# A nanobody against a YlmC/YmxH family sporulation protein

The site posed a problem of mixed chemistry: a binder had to cover hydrophobic side chains while finding partners for the charged groups and exposed backbone around them. This largely β-stranded surface belonged to a YlmC/YmxH family sporulation protein from an uncultured Agathobaculum species, and the sequence may represent a single domain. All structures and binding effects described here were computed, and none was measured.

Target sequence: MGLMRFSELHCREVINLCDGARLGEVCDLIFDPVCGQITAIVVPGQGGVLGLFSRQEQEIPWRCIETLGEDYILVKLPH

Starting nanobody: QVQLVESGGGLVQPGGSLRLSCVASGFISNVLLHNWFRQAPGKEREFVAGVTVENGKTYYADSVKGRFTVSRDDAKNTVYLQMNSLKPEDTGVYYCKRILRRGSYDLWGQGTQVTVSS

Modelled complex:
Amino acid sequence: MGLMRFSELHCREVINLCDGARLGEVCDLIFDPVCGQITAIVVPGQGGVLGLFSRQEQEIPWRCIETLGEDYILVKLPH
Amino acid sequence: QVQLVESGGGLVQPGGSLRLSCVASGFISNVLLHNWFRQAPGKEREFVAGVTVENGKTYYADSVKGRFTVSRDDAKNTVYLQMNSLKPEDTGVYYCKRILRRGSYDLWGQGTQVTVSS
């Protein structure tokens, strides 16, 4: 697997292998600026405060990624 | 409307083997993932095994790794779960699930009973 732009990652739907839940599309990355290591991907959360426009984001550690598929990402979230 | 039907369950002694089948009643486009789950009495449903459609990569729960094998026969629209070296803790109802690309819903089977006891 070669290098990847975030724009290629951004469009992929994240699915939790353990329950089949669809967690949404990657919306951000978290990385350690000292070493340049990506530490997590960020997906939208479900619902929001008062059910309005805001979304609670969920951070998924990079180590939880099982597969970077063509247009999806499989993760294995504990519990 | 497409339905998933599991079969191949039964009563088996510890150390035995069973092969489960999950047949779809019609063609389903855009399947991402075929999963197997199981549920023992009084417990929550848990992941057992899965296979991706894109590249055939397989995934297993730690409790079944090395003993169970998931496979597909696309011509028969069927997904299999080969279960070897069965243990009493493998007892439960086994369900198949298909996850679709950009899907609005999951497809579940009705379940097939597997009982491992002497």

Numbering was sequential along each chain, with no antibody scheme applied. Replacements were always in the nanobody, and each design was built from and compared with the current lead, initially the starting sequence.

## CDR3 and the strands beneath it

The first design combined G56D, R102K, S104D and Y105P and was predicted to leave binding about the same. K102 formed a salt bridge with target E25, which the arginine had only grazed. D104 brushed target R22, while positions 56 and 105 made no lasting contact before or after. Losses elsewhere, including nanobody G103's backbone hydrogen bond to target R22, may have offset the new bridge. The starting sequence remained the lead.

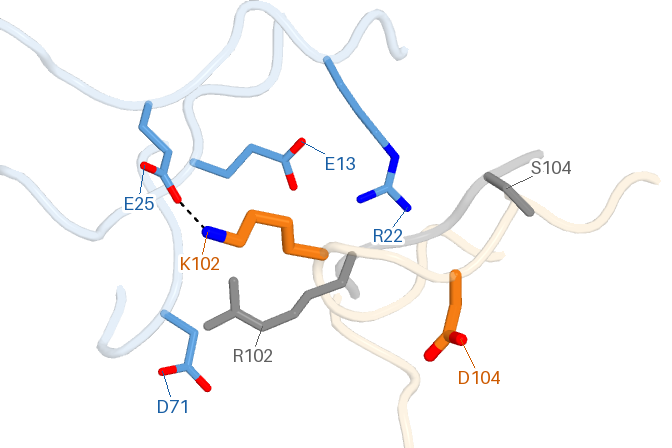
R102K and S104D near target E13, R22, E25 and D71, with old side chains in gray, new ones in orange and target residues in blue. Here and below, any dashes link polar atoms that lie close in one sampled model; the text follows the consensus of the predictions, so the two can differ.

L100F with R102H also made little difference to predicted binding and was set aside. Phenylalanine kept the leucine's backbone hydrogen bond to target R22, an interaction that needs no particular side chain. Histidine gave up the arginine's faint contacts with target E13, R22 and E25.

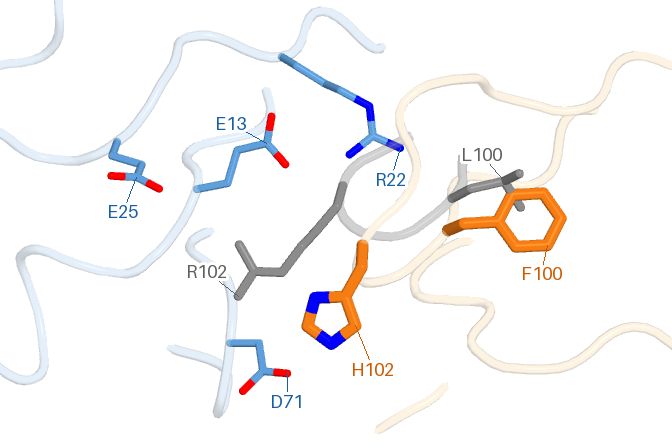
L100F and R102H beside target E13, R22, E25 and D71.

Together, T52V, I99L, L100R and R102K were predicted to improve binding. In CDR2, exchanging threonine's hydroxyl for a methyl let V52 settle against target L17 and L74, a natural hydrophobic match. L99 kept contact with target I15 and traded G20 for R22, R100 preserved the backbone bond, and K102 again bridged to target E25. An unfavorable approach between nanobody E54 and target E70 also disappeared. No replacement could be credited alone, and all four entered the new lead.

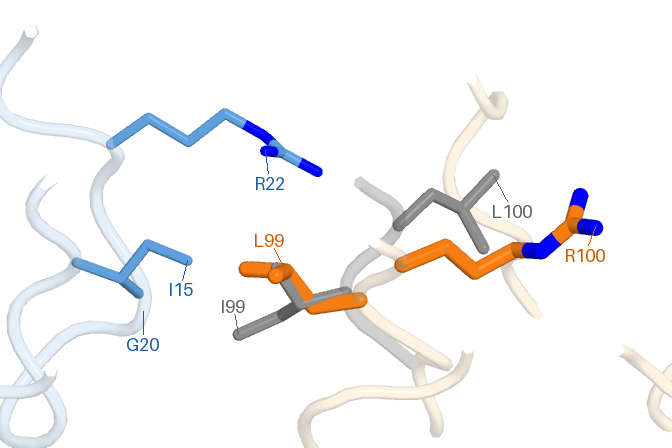
I99L and L100R with target I15, G20 and R22.

## CDR2 and the hydrophobic patch

A design carrying L32I, N55K, Y59D and R101I was predicted to impair binding and was dropped. I32 in CDR1 added target L74 to its contact with Y72, and D59 stayed against target L17 while gaining a salt bridge to K76. However, K55 lost the asparagine's hydrogen bond to target T67, and I101 lost the arginine's salt bridge to target D71 and its contact with Y72. Those losses, or a charge placed beside a leucine, may have outweighed the gains.

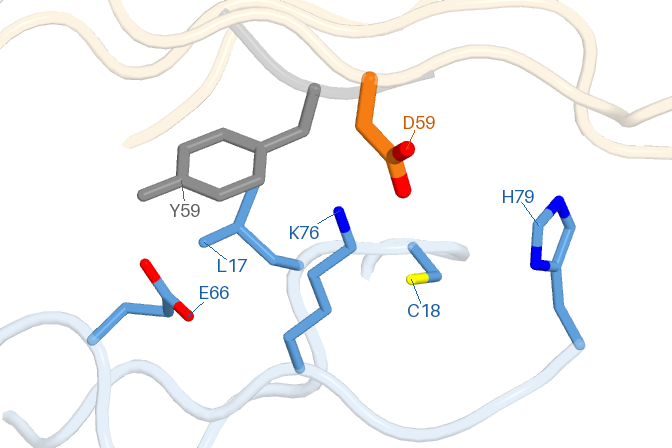
Y59D among target L17, C18, E66, K76 and H79.

Predicted binding was severely impaired by E54Y, Y59L and R101F, so the lead stood. In the lead, E54 hydrogen-bonded to target Y72, Y59 rested against target L17, and R101 paired with target D71. The variant could not be placed reliably on the target, leaving it unclear which disturbance mattered.

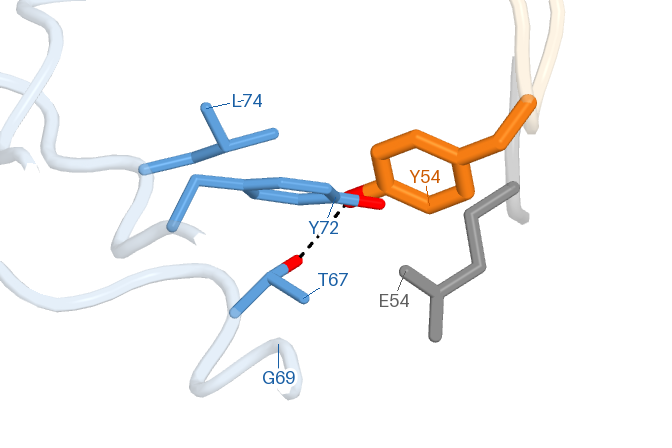
E54Y near target T67, G69, Y72 and L74.

V52I and L99I left predicted binding essentially unchanged and were not kept. I52 covered target L17 and L74 just as valine had, while I99 retained target I15 and switched from R22 back to G20. Both positions appeared to tolerate a modest reshaping of an aliphatic side chain.

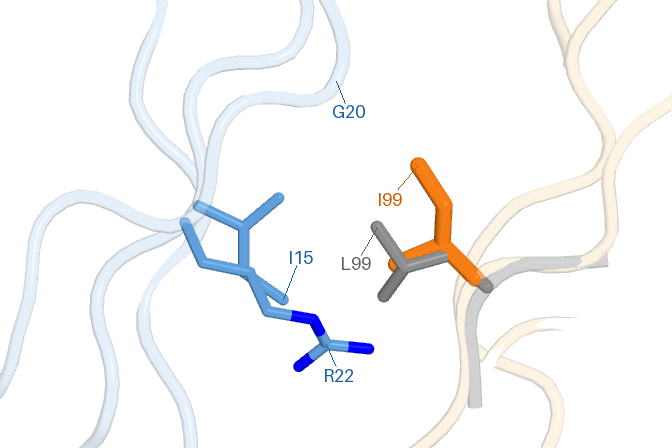
L99I next to target I15, G20 and R22.

Pairing Y59I with R101W was predicted to impair binding greatly, and the design was discarded without a credible bound structure. It removed the tyrosine lying against target L17 and the arginine spanning target D71 and Y72. Isoleucine may have been a poor substitute for a broad ring, or tryptophan too bulky for its position.

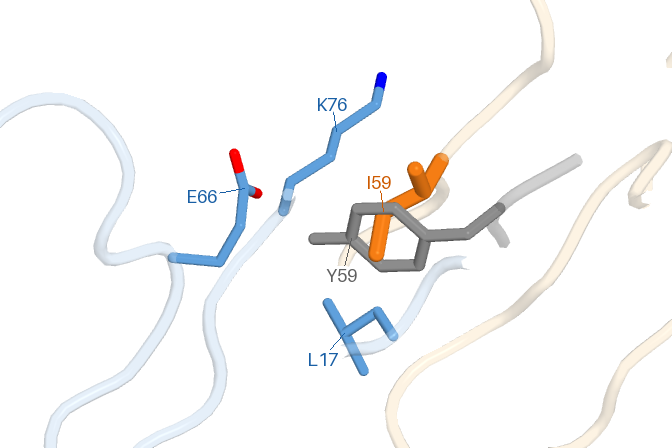
Y59I with target L17, E66 and K76.

## CDR1 and CDR3 across the site

L32Y, L33Q and D106N were predicted to impair binding sharply and were not adopted. The lead's CDR1 leucines had touched target Y72 and L17, respectively, and D106 in CDR3 had formed a salt bridge with target R22. No dependable complex emerged. Plausible costs included a polar glutamine facing a leucine and the loss of the aspartate's charge.

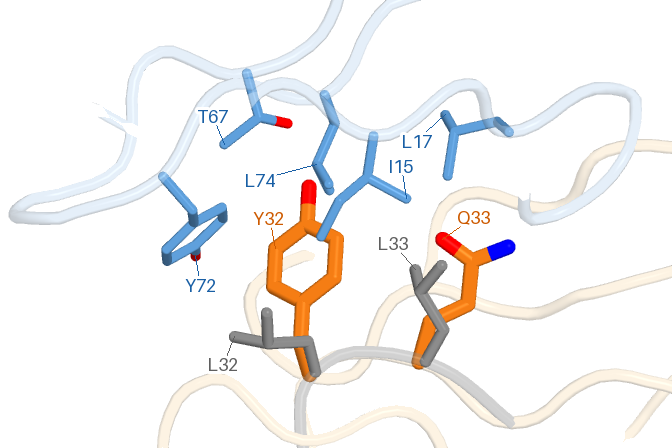
L33Q and L32Y, overlaid on the lead's pose, with target I15, L17, T67, Y72 and L74.

With L99P and K102Y, predicted binding was again much impaired, and the lead was retained. The new placement was too uncertain to interpret. Proline could hardly reproduce the leucine's reach to target I15 and R22 and may have distorted CDR3, while neutral tyrosine could not supply the lysine's salt bridge to target E25.

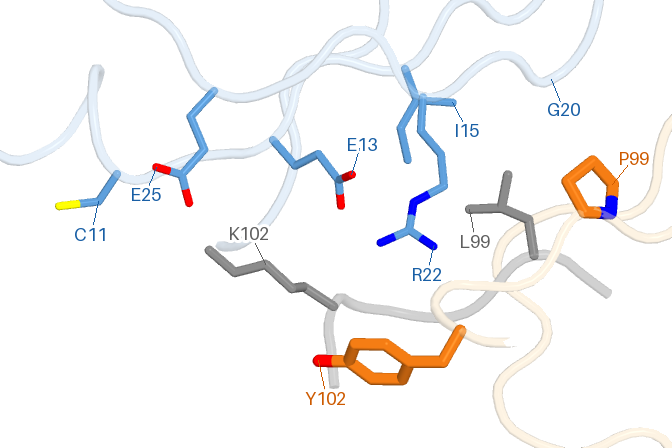
L99P and K102Y near target C11, E13, I15, G20, R22 and E25.

The combination of L99I and R100P was predicted to impair binding and was rejected. P100 kept the backbone bond to target R22, but the nanobody shifted, and I99 touched G20 in place of I15 and R22. Nanobody N35 gained a hydrogen bond to the backbone of target L17, whereas V52 lost L17 and K102 lost its bridge to target E25. Since L99I had been tolerated earlier, the rigid proline was the likelier cause.

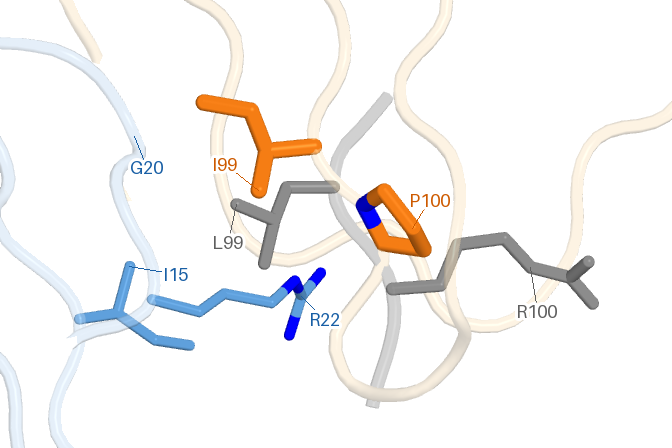
L99I and R100P alongside target I15, G20 and R22.

N55W plus D106V brought a large predicted impairment of binding and went no further. Hydrophobic side chains displaced the asparagine that hydrogen-bonded to target T67 and the aspartate that paired with target R22. Without a trustworthy bound model, the effects of these polar losses could not be separated.

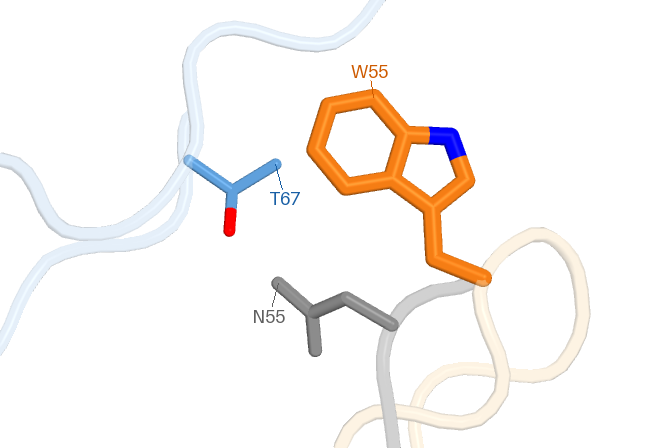
N55W beside target T67.

L32D and R101K were predicted to impair binding, leaving the lead in place. Aspartate put a charge where leucine had met the ring of target Y72. Lysine retained a positive charge but may not have matched the arginine's fit against target D71 and Y72. Neither idea could be checked, because the variant's position on the target was unresolved.

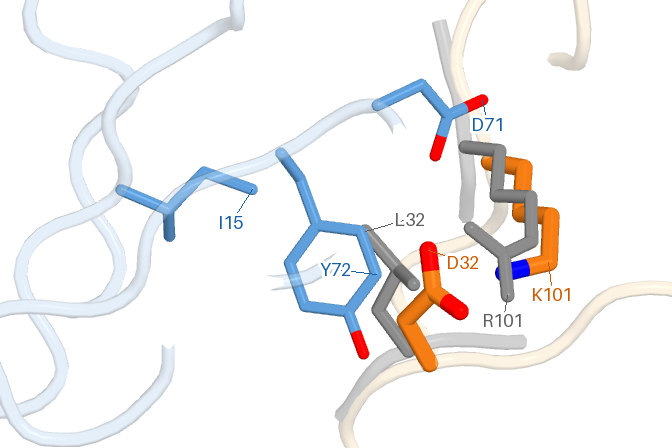
L32D and R101K, superimposed on the lead's pose, with target I15, D71 and Y72.

L33Y and R101L were predicted to improve binding, and both were carried into a new lead. Y33 kept the leucine's contact with target L17, extended to G20 and hydrogen-bonded to the L17 backbone. Tyrosine seemed suited to this spot because it offered both a hydrophobic ring and a hydroxyl. L101 stayed against target D71 and Y72 without the salt bridge, which was therefore dispensable in this combination. Nanobody K102 also gained contact with target E13 and a hydrogen bond to the backbone of C11.

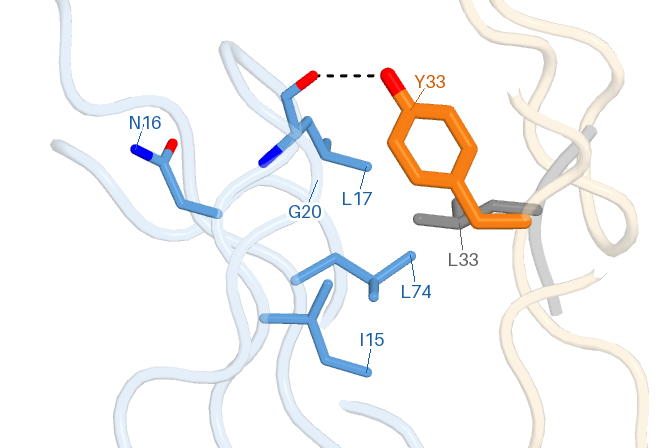
L33Y among target I15, N16, L17, G20 and L74.

## The edges near target T67 and R22

A design with E54F, S104Y and Y105P was predicted to improve binding and became the lead. F54 exchanged the glutamate's hydrogen bond to target Y72 for contact with T67. Y104 only skimmed target R22, as serine had, and position 105 stayed clear of the target. Removing an acid near the target's acidic residues may have helped, although the earlier design containing E54Y had also done so and fared poorly. The contacts did not settle the cause.

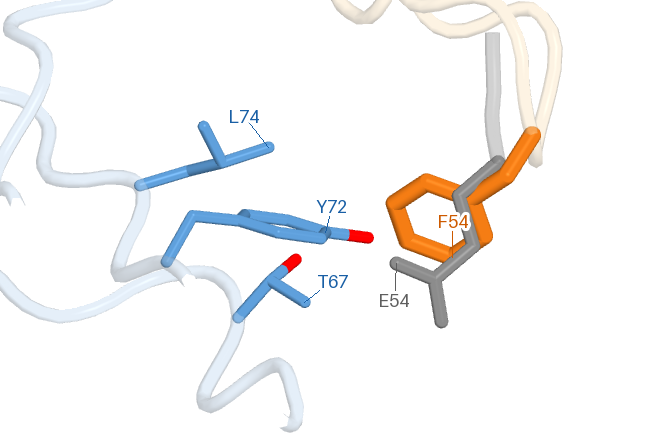
E54F with target T67, Y72 and L74.

F54I, K97H, L99W and R100S were predicted to impair binding heavily and were not retained. In the lead, F54 had touched target T67, K97 had hydrogen-bonded to the backbone of target G20, L99 had fitted against target I15, G20 and R22, and R100 had made the backbone bond to R22. Crowding by tryptophan or histidine's shorter reach could have contributed, but there was no reliable complex to examine.

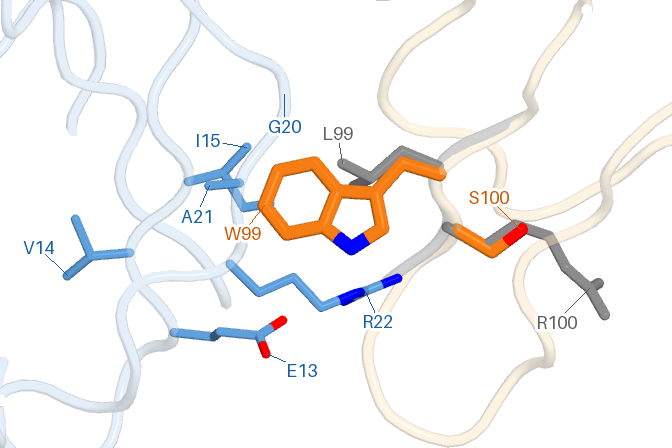
L99W and R100S, laid over the lead's pose, with target E13, V14, I15, G20, A21 and R22.

For Y104W with D106Q, the prediction was a major impairment of binding, with no convincing placement, so the lead was unchanged. Y104 had been marginal to the interface, whereas D106 had formed the salt bridge to target R22. Every design that neutralized D106 had done badly, suggesting that its charge mattered, though it was never replaced alone.

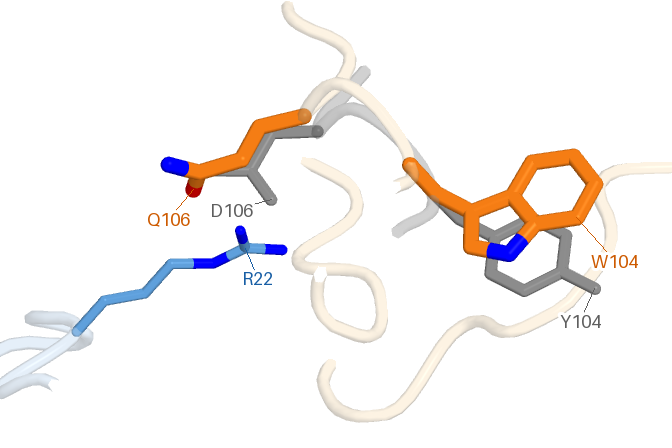
D106Q and Y104W near target R22.

## The interface as a whole

The best design carried L33Y, T52V, E54F, I99L, L100R, R101L, R102K, S104Y and Y105P. It was predicted to bind far better than the starting nanobody, with moderate confidence in the modelled interface.

Final nanobody: QVQLVESGGGLVQPGGSLRLSCVASGFISNVLYHNWFRQAPGKEREFVAGVVVFNGKTYYADSVKGRFTVSRDDAKNTVYLQMNSLKPEDTGVYYCKRLRLKGYPDLWGQGTQVTVSS

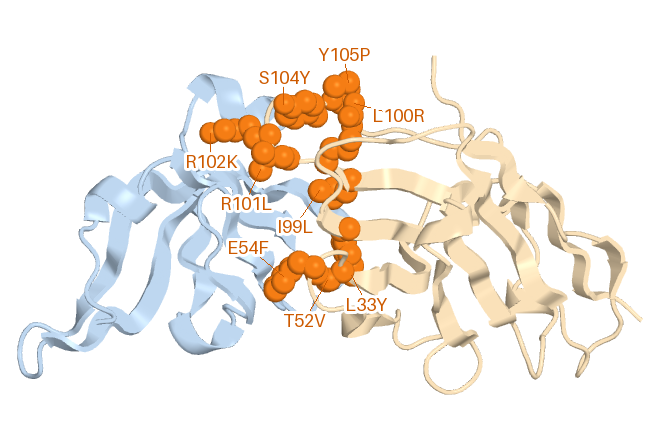
The final complex, with the target in pale blue, the nanobody in pale orange and side chains differing from the start as orange spheres.

The predictions favored hydrophobic cover at the center of the site: nanobody L32 against target Y72, valine or isoleucine at 52 against L74, and leucine or isoleucine at 99 against I15. Tyrosines at 33 and 59 met target L17 while also making hydrogen bonds. Framework F47 covered target C18 and D19, F54 lay against target T67, and L101 against target D71.

Around this center, they favored a cation at 102 facing target E25, an acid at 106 facing target R22, and K97 reaching the backbone of target G20. Position 100 bonded through its backbone and accepted leucine, phenylalanine or arginine.

The predictions argued against neutralizing D106, replacing L32, N55 or Y59, putting proline at 99 or 100, and putting a large aromatic at 99 or 101. Because replacements always came in groups, these preferences remained inferences about each position.